The target is the ribosomal silencing factor RsfS from Chloroflexota, or possibly one domain of it. The site spans strands, helices and loops, and mixes aromatic side chains with charged ones.

Target sequence: MRRAAAAAGASRRDVRLDGLQLAREVVDALVDRQASDVVLLDLQGLSTFTDYFVIASADSERQLRALVEAVDEVSASHDGSRRSNRPRWEGRNEDGWRLADLGDTVVHIFAVEQRAYYNLEGLWRRAREVVHIQ

The starting design is a 91-residue minibinder: QLFFKFKFENLTTESFFEFFFQFDIDYSKELRKTKGKDKELYKLKIKEAKDDLKDVAKEVDRRFPDGADKPERRFMKAIIRLFLRSLKKLQ

Predicted starting complex, target first:
Amino acid sequence: MRRAAAAAGASRRDVRLDGLQLAREVVDALVDRQASDVVLLDLQGLSTFTDYFVIASADSERQLRALVEAVDEVSASHDGSRRSNRPRWEGRNEDGWRLADLGDTVVHIFAVEQRAYYNLEGLWRRAREVVHIQ
Amino acid sequence: QLFFKFKFENLTTESFFEFFFQFDIDYSKELRKTKGKDKELYKLKIKEAKDDLKDVAKEVDRRFPDGADKPERRFMKAIIRLFLRSLKKLQ
Repeated sequence: MRRAAAAAGASRRDVRLDGLQLAREVVDALVDRQASDVVLLDLQGLSTFTDYFVIASADSERQLRALVEAVDEVSASHDGSRRSNRPRWEGRNEDGWRLADLGDTVVHIFAVEQRAYYNLEGLWRRAREVVHIQ
Repeated sequence: QLFFKFKFENLTTESFFEFFFQFDIDYSKELRKTKGKDKELYKLKIKEAKDDLKDVAKEVDRRFPDGADKPERRFMKAIIRLFLRSLKKLQ
């Protein structure tokens, strides 16, 4: 067994290959900040444009801002020496929605009322729910 | 094609997003079929998708005339920009 080479290769490949790992870390960060109804959808095989959607609810504009910051922190910690991968946020906190493109993962954060209005996960009802944390 | 018929109906926020995500499914299928097999057709399909997204953006502007600064308009435009950026990455 080539333990040293495997360990080095596994570490690098884990960072490069695991868009699901980034999506799961985003979910964890949102849950840690008390987001509700956190959903991770697997869009592989359905969309060429992104692999995962993460959708979460915020109870207030202040919490929505804090959730945006949590996603920024996760994204920064995944930024290796290979690339700068800053989130490009859309929306305004007062709109009750924010959207970030992290490459293989797209994150939507909604105020509860706006989430029901847009019904984004209802549009992707063919996608598999990898995670659903109420 | 698909967008010609949809453009002539009354758009609601719900019907816009249903149509848009079906658009993503349809173009993703077409792009997978041509990638690595027909370089010129692949490039043409990407351009066609980008042109269609720009037409959808114009339709959003017609729904919200005179620069109405509404959260719905900003959200629809943000989704369109997301897919335009994704298509740019494919080139």

The binder's second helix lies against the target's Phe49, Tyr117, Tyr118, Leu123 and Trp124. Its fourth helix crosses the target's Trp97 and Phe110 and forms salt bridges with Glu90, Asp95 and Asp101. All structures and effects described here come from computation, with no experiment behind them. Each step mutates the working design, the best binder so far, and is compared with it.

## Step 1: Y27V, V56F and S86N

With Y27V, V56F and S86N, the modelled interface improves. In the binder's second helix, Val27 rests against the target's Phe49, whereas the larger tyrosine had no stable contact. Asn86, in the fourth helix, touches Phe49 as serine did, and position 56, in the third, stays clear of the target. A better fit around Phe49 is plausible, though no mutation is isolated. All three enter the working design.

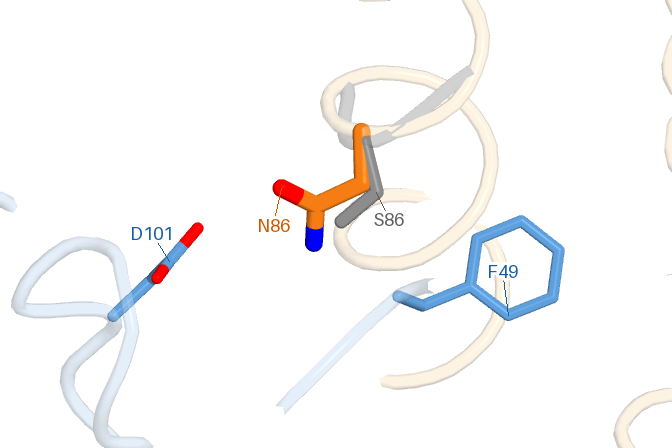
S86N beside the target's Phe49 and Asp101, with the old side chain gray, the new one orange and target residues blue. Dashes in these pictures mark polar contacts in a single prediction; the description keeps to bonds found in a majority of the models.

## Step 2: F21M, R32S and E72F

F21M, R32S and E72F together are predicted to diminish binding. The binder's Phe21, in the second helix, lies against the target's Leu123 and Trp124; methionine keeps only Trp124. Ser32 gives up arginine's faint contact with a target loop, and Phe72, in the fourth helix, trades the target's Tyr117 for Tyr118. Thinner hydrophobic packing at 21 may contribute. The set is dropped.

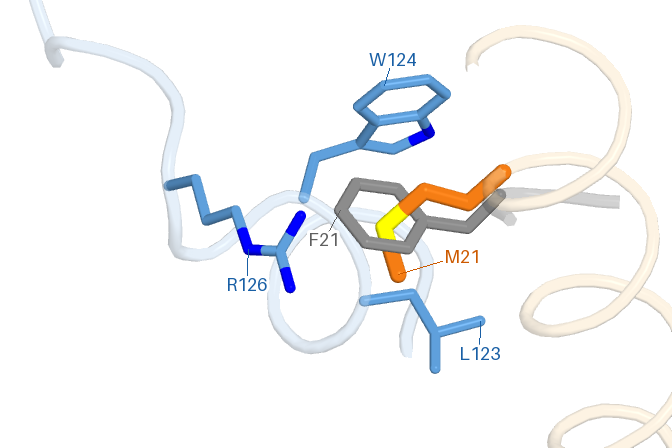
F21M with the target's Leu123, Trp124 and Arg126.

## Step 3: F21W, E72R and A78V

A binder carrying F21W, E72R and A78V is much less likely to bind, by the model. Trp21, despite its larger ring, also loses the target's Leu123. Arg72 only grazes the target's Tyr117 and Tyr118, and the binder's Thr13 lets go of Tyr117. Val78 meets the target's Glu90 and Trp97, as alanine did. The blame cannot be divided, and none is kept.

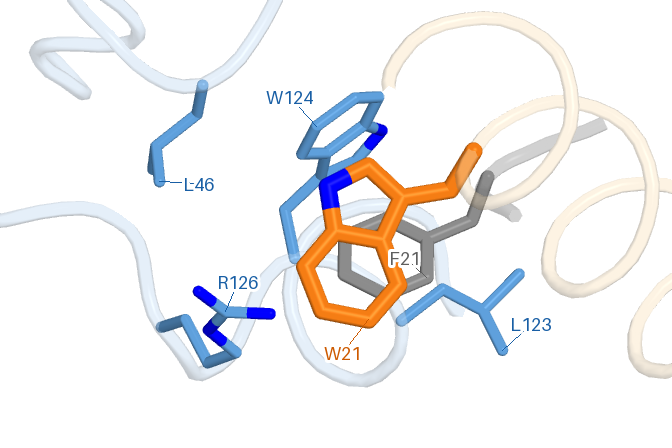
F21W with the target's Leu46, Leu123, Trp124 and Arg126.

## Step 4: F17L

F17L alone is predicted to boost binding. In the binder's second helix, Phe17 touches the target's Tyr118, Leu120 and Leu123, while leucine retains just Tyr118. The contacts do not explain the gain; perhaps a smaller hydrophobic side chain lets the helix settle more comfortably. Leu17 joins the working design.

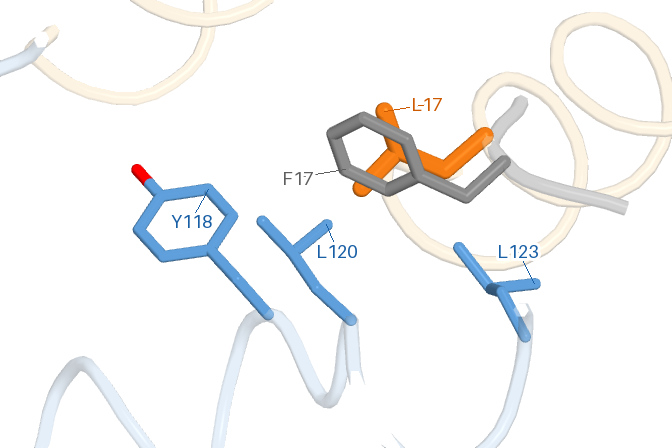
F17L with the target's Tyr118, Leu120 and Leu123.

## Step 5: R74Q

The predicted effect of R74Q is negative. Arg74, in the binder's fourth helix, forms a salt bridge with the target's Asp95 but also lies against the like-charged Arg92. Neutral glutamine gives up attraction and repulsion alike, and only brushes the target's Trp97. Farther off, the binder's Ser28 loses its hydrogen bonding to the target's Thr48, so the cost may not be purely local. Arg74 stays.

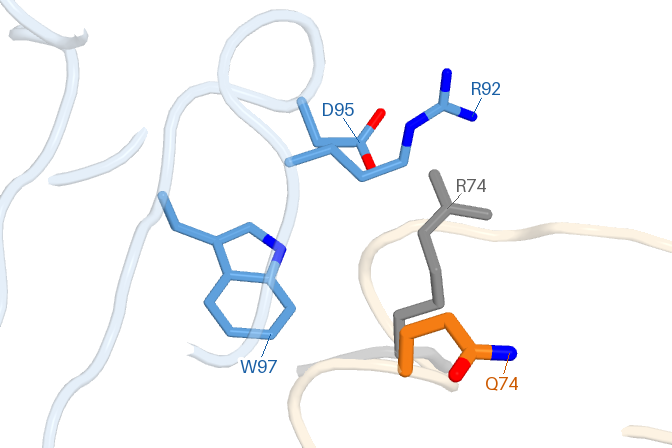
R74Q with the target's Arg92, Asp95 and Trp97.

## Step 6: F75L, L82F and N86W

Under F75L, L82F and N86W, the modelled interface deteriorates sharply. The binder's Phe75, in the fourth helix, nestles among the target's Trp97, His108, Phe110, Tyr118 and Leu120; leucine reaches only Trp97 and Tyr118. Phe82 spreads over more of the target, and Trp86 hydrogen-bonds to the backbone of its Thr48. These additions apparently cannot offset the losses, which may center on the underfilled pocket around 75. All are discarded.

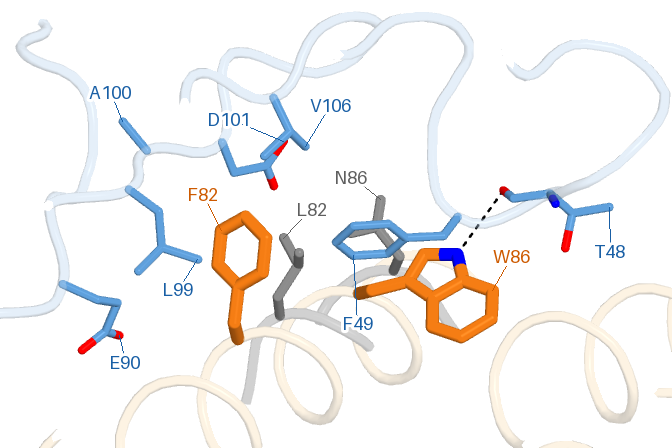
L82F and N86W with target residues including Thr48, Phe49, Leu99, Asp101 and Val106.

## Step 7: L17F, R32Y and A78N

Combining L17F, R32Y and A78N has a strongly negative predicted effect. The model cannot place this binder reliably, so there are no new contacts to read. The set undoes step 4, puts a ring near the target's Gly45 loop, and adds polar bulk where Ala78 faces the target's Glu90 and Trp97. The working design is unchanged.

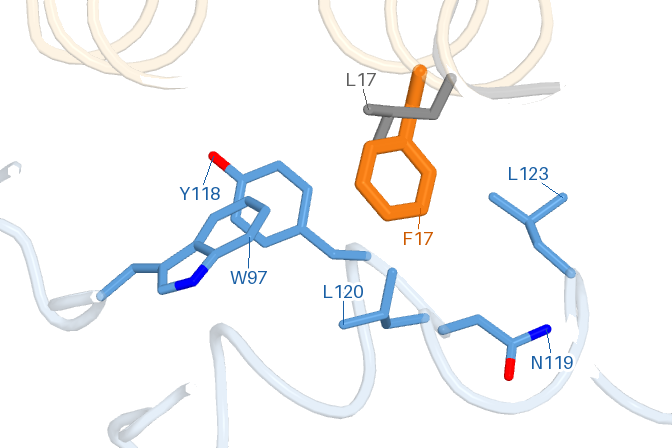
L17F with the target's Trp97, Tyr118, Asn119, Leu120 and Leu123.

## Step 8: L17F, R32S and D69G

With L17F, R32S and D69G, the design is predicted to bind far more weakly. Phe17 regains the target's Leu120 and Leu123, but step 4 favored leucine regardless. Ser32 has no lasting contact, and glycine at 69, in a binder loop, removes aspartate's salt bridge with the target's Arg92. Losing that charge pair and loosening the loop could add to the cost. None is retained.

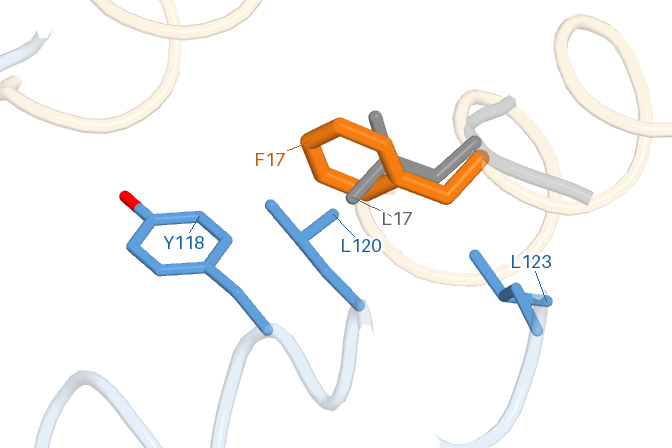
L17F with the target's Tyr118, Leu120 and Leu123.

## Step 9: L82V

L82V leaves predicted binding essentially unchanged. Leu82, in the binder's fourth helix, touches the target's Asp101 and Val106; valine keeps Asp101 and exchanges Val106 for Phe49. Either aliphatic side chain seems adequate, and the working design keeps leucine.

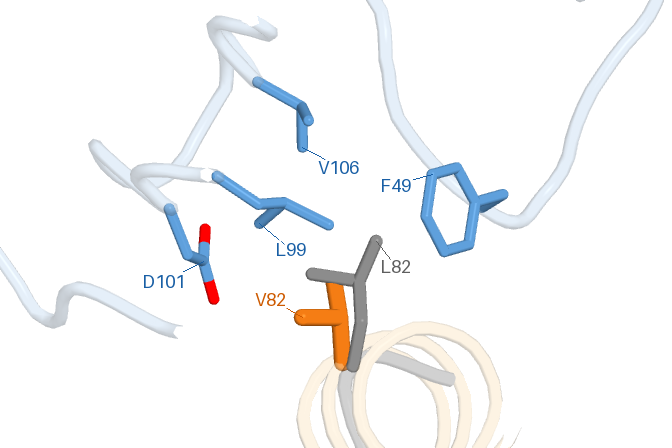
L82V with the target's Phe49, Leu99, Asp101 and Val106.

## Step 10: E72W

E72W makes the design less likely to bind, by the model. The binder's Glu72 lies against the target's Tyr117, and tryptophan covers Tyr118 as well, so lost contact is not the explanation. The tyrosine hydroxyls may be better served by a compact polar neighbor than by a large ring. The mutation is set aside.

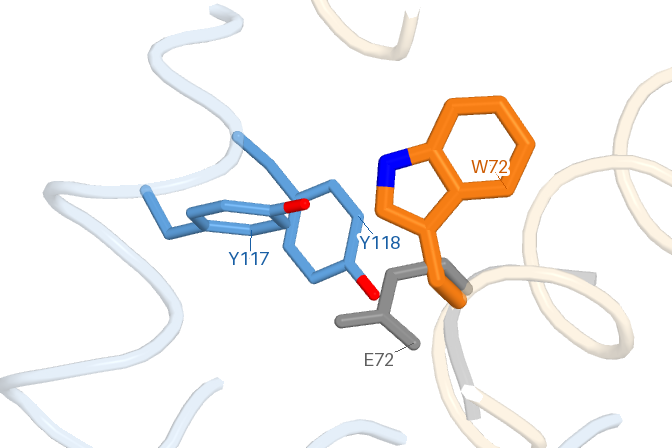
E72W with the target's Tyr117 and Tyr118.

## Step 11: T13V, P71A and R74K

The modelled interface deteriorates with T13V, P71A and R74K. Val13, in the binder's second helix, lacks the hydroxyl with which threonine bonds to the target's Tyr117. Ala71, early in the fourth helix, loses proline's backbone hydrogen bond to the target's Trp97. Lys74 preserves the salt bridge with the target's Asp95, but the binder's Asp69 parts from the target's Arg92. Several polar losses may add up, and the set is dropped.

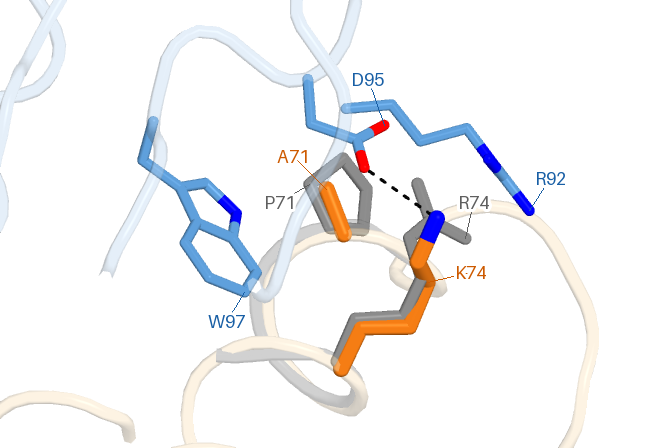
R74K and P71A with the target's Arg92, Asp95 and Trp97.

## Step 12: E18Y, R74Y and A78Y

E18Y, R74Y and A78Y are predicted to diminish binding greatly, and no trustworthy placement of the binder emerges. Glu18, in the second helix, had touched the target's Leu123. Positions 74 and 78 are a turn apart on one helical face, so tyrosines at both might crowd the surface around the target's Trp97, though this is conjecture. Nothing carries forward.

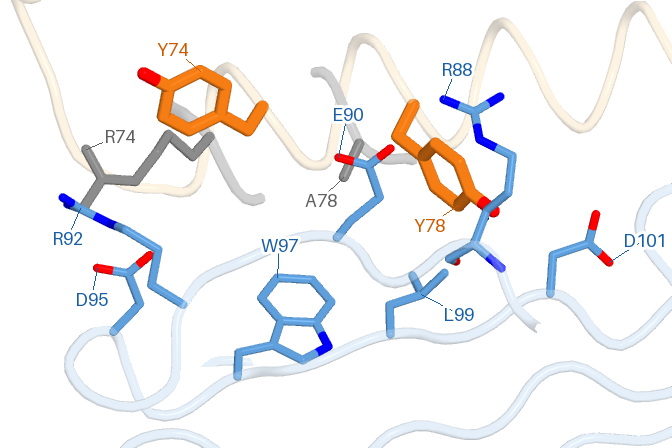
R74Y and A78Y with target residues including Glu90, Arg92, Asp95 and Trp97.

## Step 13: R74D

The predicted effect of R74D is about neutral. The binder's Asp74 replaces the salt bridge to the target's Asp95 with a like-charge approach, but removes the repulsion from Arg92 and settles against Trp97. The salt bridge therefore appears dispensable, and its loss cannot alone account for step 5. The working design retains arginine.

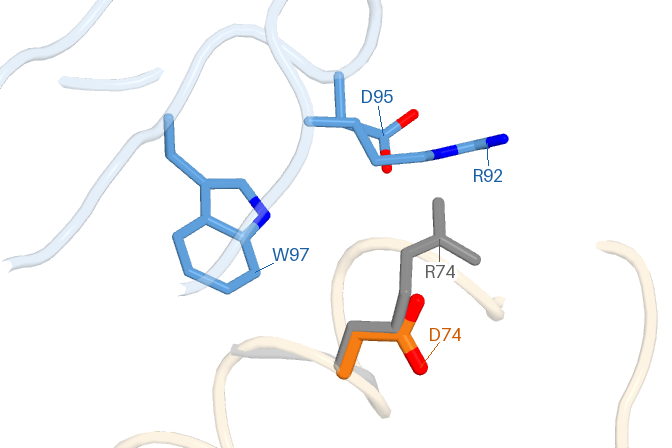
R74D with the target's Arg92, Asp95 and Trp97.

## Step 14: F75H

With F75H, the binder is predicted to bind more weakly. Histidine touches the target's Asp95 and Trp97 and hydrogen-bonds to the Trp97 backbone, but abandons phenylalanine's contacts with His108, Phe110, Tyr118 and Leu120. This isolated change suggests, in line with step 6, that the pocket prefers a full-sized nonpolar ring. Phe75 remains.

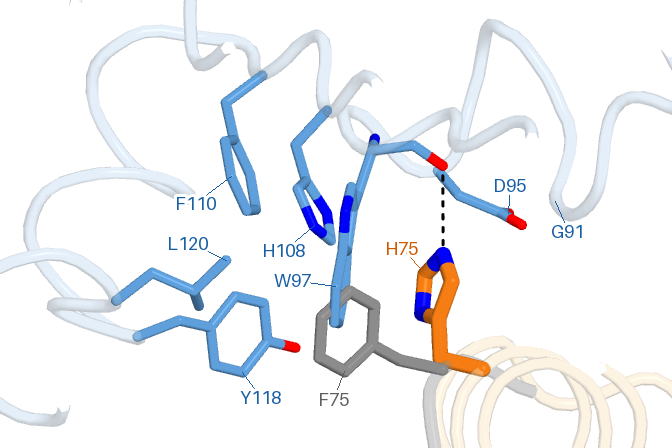
F75H with target residues including Trp97, His108, Phe110, Tyr118 and Leu120.

## Step 15: S28A, E72D and I79L

The combination of S28A, E72D and I79L is more likely to bind, by the model. Where glutamate merely touched the target's Tyr117, the shorter Asp72 hydrogen-bonds to Tyr117 and Tyr118. Ala28 loses serine's hydroxyl but bonds to the target's Thr48 through its backbone, and the binder's Asp24 gains hydrogen bonds to Thr48 too. Leu79, like isoleucine, only skims the target's Leu99 and His108. The new polar contacts are a plausible cause, although the credit is shared. All three pass into the working design.

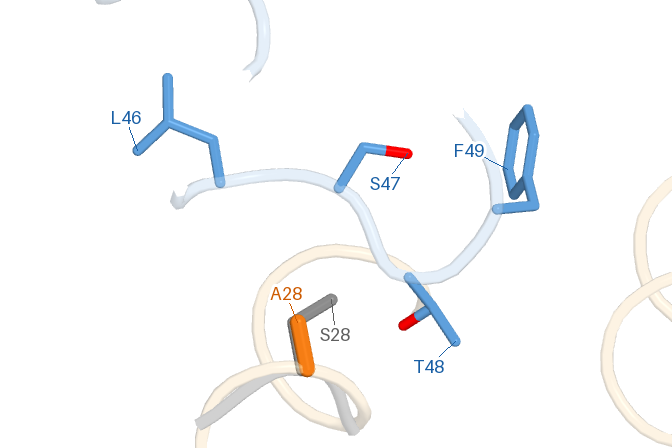
S28A with the target's Leu46, Ser47, Thr48 and Phe49.

## Step 16: D24F, R32F and R85W

For D24F, R32F and R85W, the predicted effect is heavily negative. Phe24 still touches the target but cannot reproduce aspartate's hydrogen bonds to Ser47 and Thr48. Phe32 loses the bond that arginine now makes to the target's Gly45 backbone, and Trp85 swaps a faint contact with the target's Glu90 for one with Asp101. The Gly45 loop probably needs polar partners. The set is discarded.

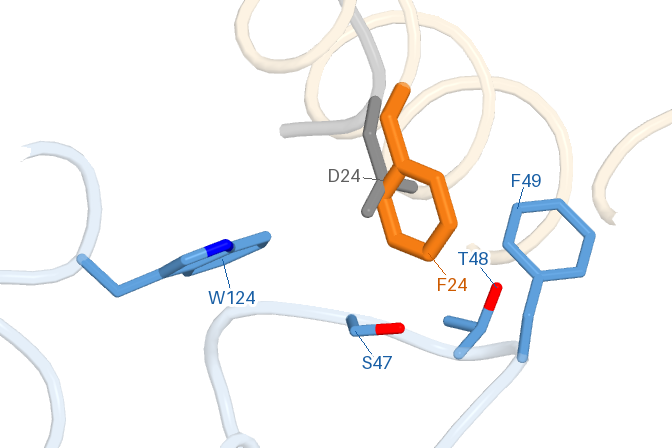
D24F with the target's Ser47, Thr48, Phe49 and Trp124.

## Step 17: T13V, L82V and F83G

By the model, T13V, L82V and F83G leave the design about as likely to bind. Val13 matches threonine's current contacts with the target's Tyr117 and Tyr118. Val82 keeps the target's Asp101 and trades Phe49 and Val106 for Leu99. Gly83 loses most of phenylalanine's contact with the target's Thr48 and Phe49, but the binder's Phe23 now meets Phe49, perhaps compensating. The working design stands.

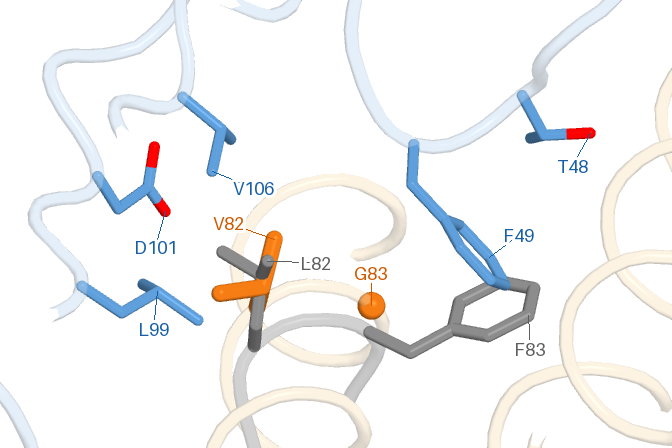
L82V and F83G with the target's Thr48, Phe49, Leu99, Asp101 and Val106.

## Step 18: A78S

The modelled interface holds steady with A78S. The binder's Ser78 keeps alanine's contacts with the target's Glu90 and Trp97 and adds a hydrogen bond to Glu90. That bond may only repay the cost of taking a hydroxyl out of water. Alanine is kept.

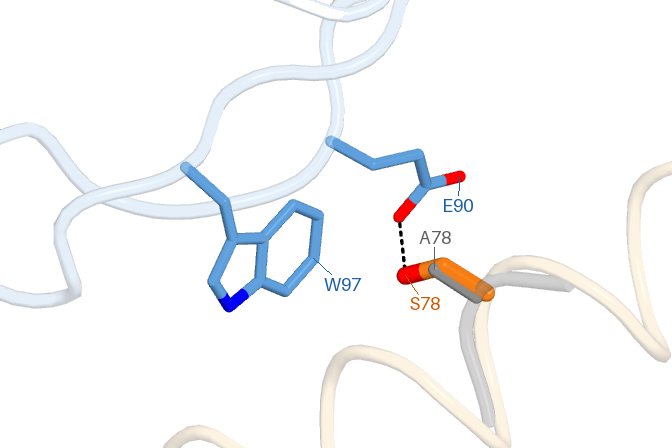
A78S with the target's Glu90 and Trp97.

## The final design

The best design comes from step 15 and carries F17L, Y27V, S28A, V56F, E72D, I79L and S86N. It is predicted to bind much more tightly than the starting design, and its interface is modelled with confidence.

Final sequence: QLFFKFKFENLTTESFLEFFFQFDIDVAKELRKTKGKDKELYKLKIKEAKDDLKDFAKEVDRRFPDGADKPDRRFMKALIRLFLRNLKKLQ

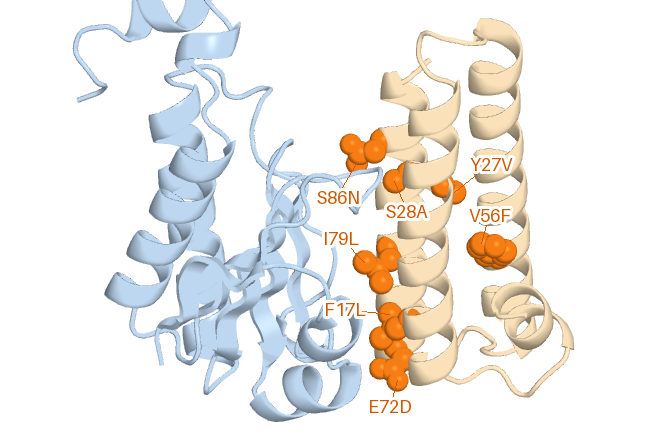
The final complex, with the target pale blue, the binder pale orange and side chains that differ from the start as orange spheres.

## What this target wants

The predictions favor a hydrophobic center supplied by the binder's second and fourth helices. Phenylalanine at 75 fills the pocket lined by the target's Trp97, His108, Phe110 and Tyr118, and leucine is preferred to phenylalanine at 17. On less direct evidence, phenylalanine suits 21, against the target's Leu123 and Trp124.

Around this center they favor polar partners, judging largely from combined mutations: aspartate at 72 for the target's Tyr117 and Tyr118, and Asp24 and Arg32 for the loop from Gly45 to Thr48. The binder's Pro71 and Asp69 also seem worth keeping. Alanine or serine serves at 78, leucine or valine at 82, and arginine or aspartate at 74.

The predictions disfavor histidine at 75, glutamine at 74 and tryptophan at 72. Every variant with a residue larger than serine at 78, or an aromatic ring at 24 or 32, also fares poorly, though always alongside other mutations.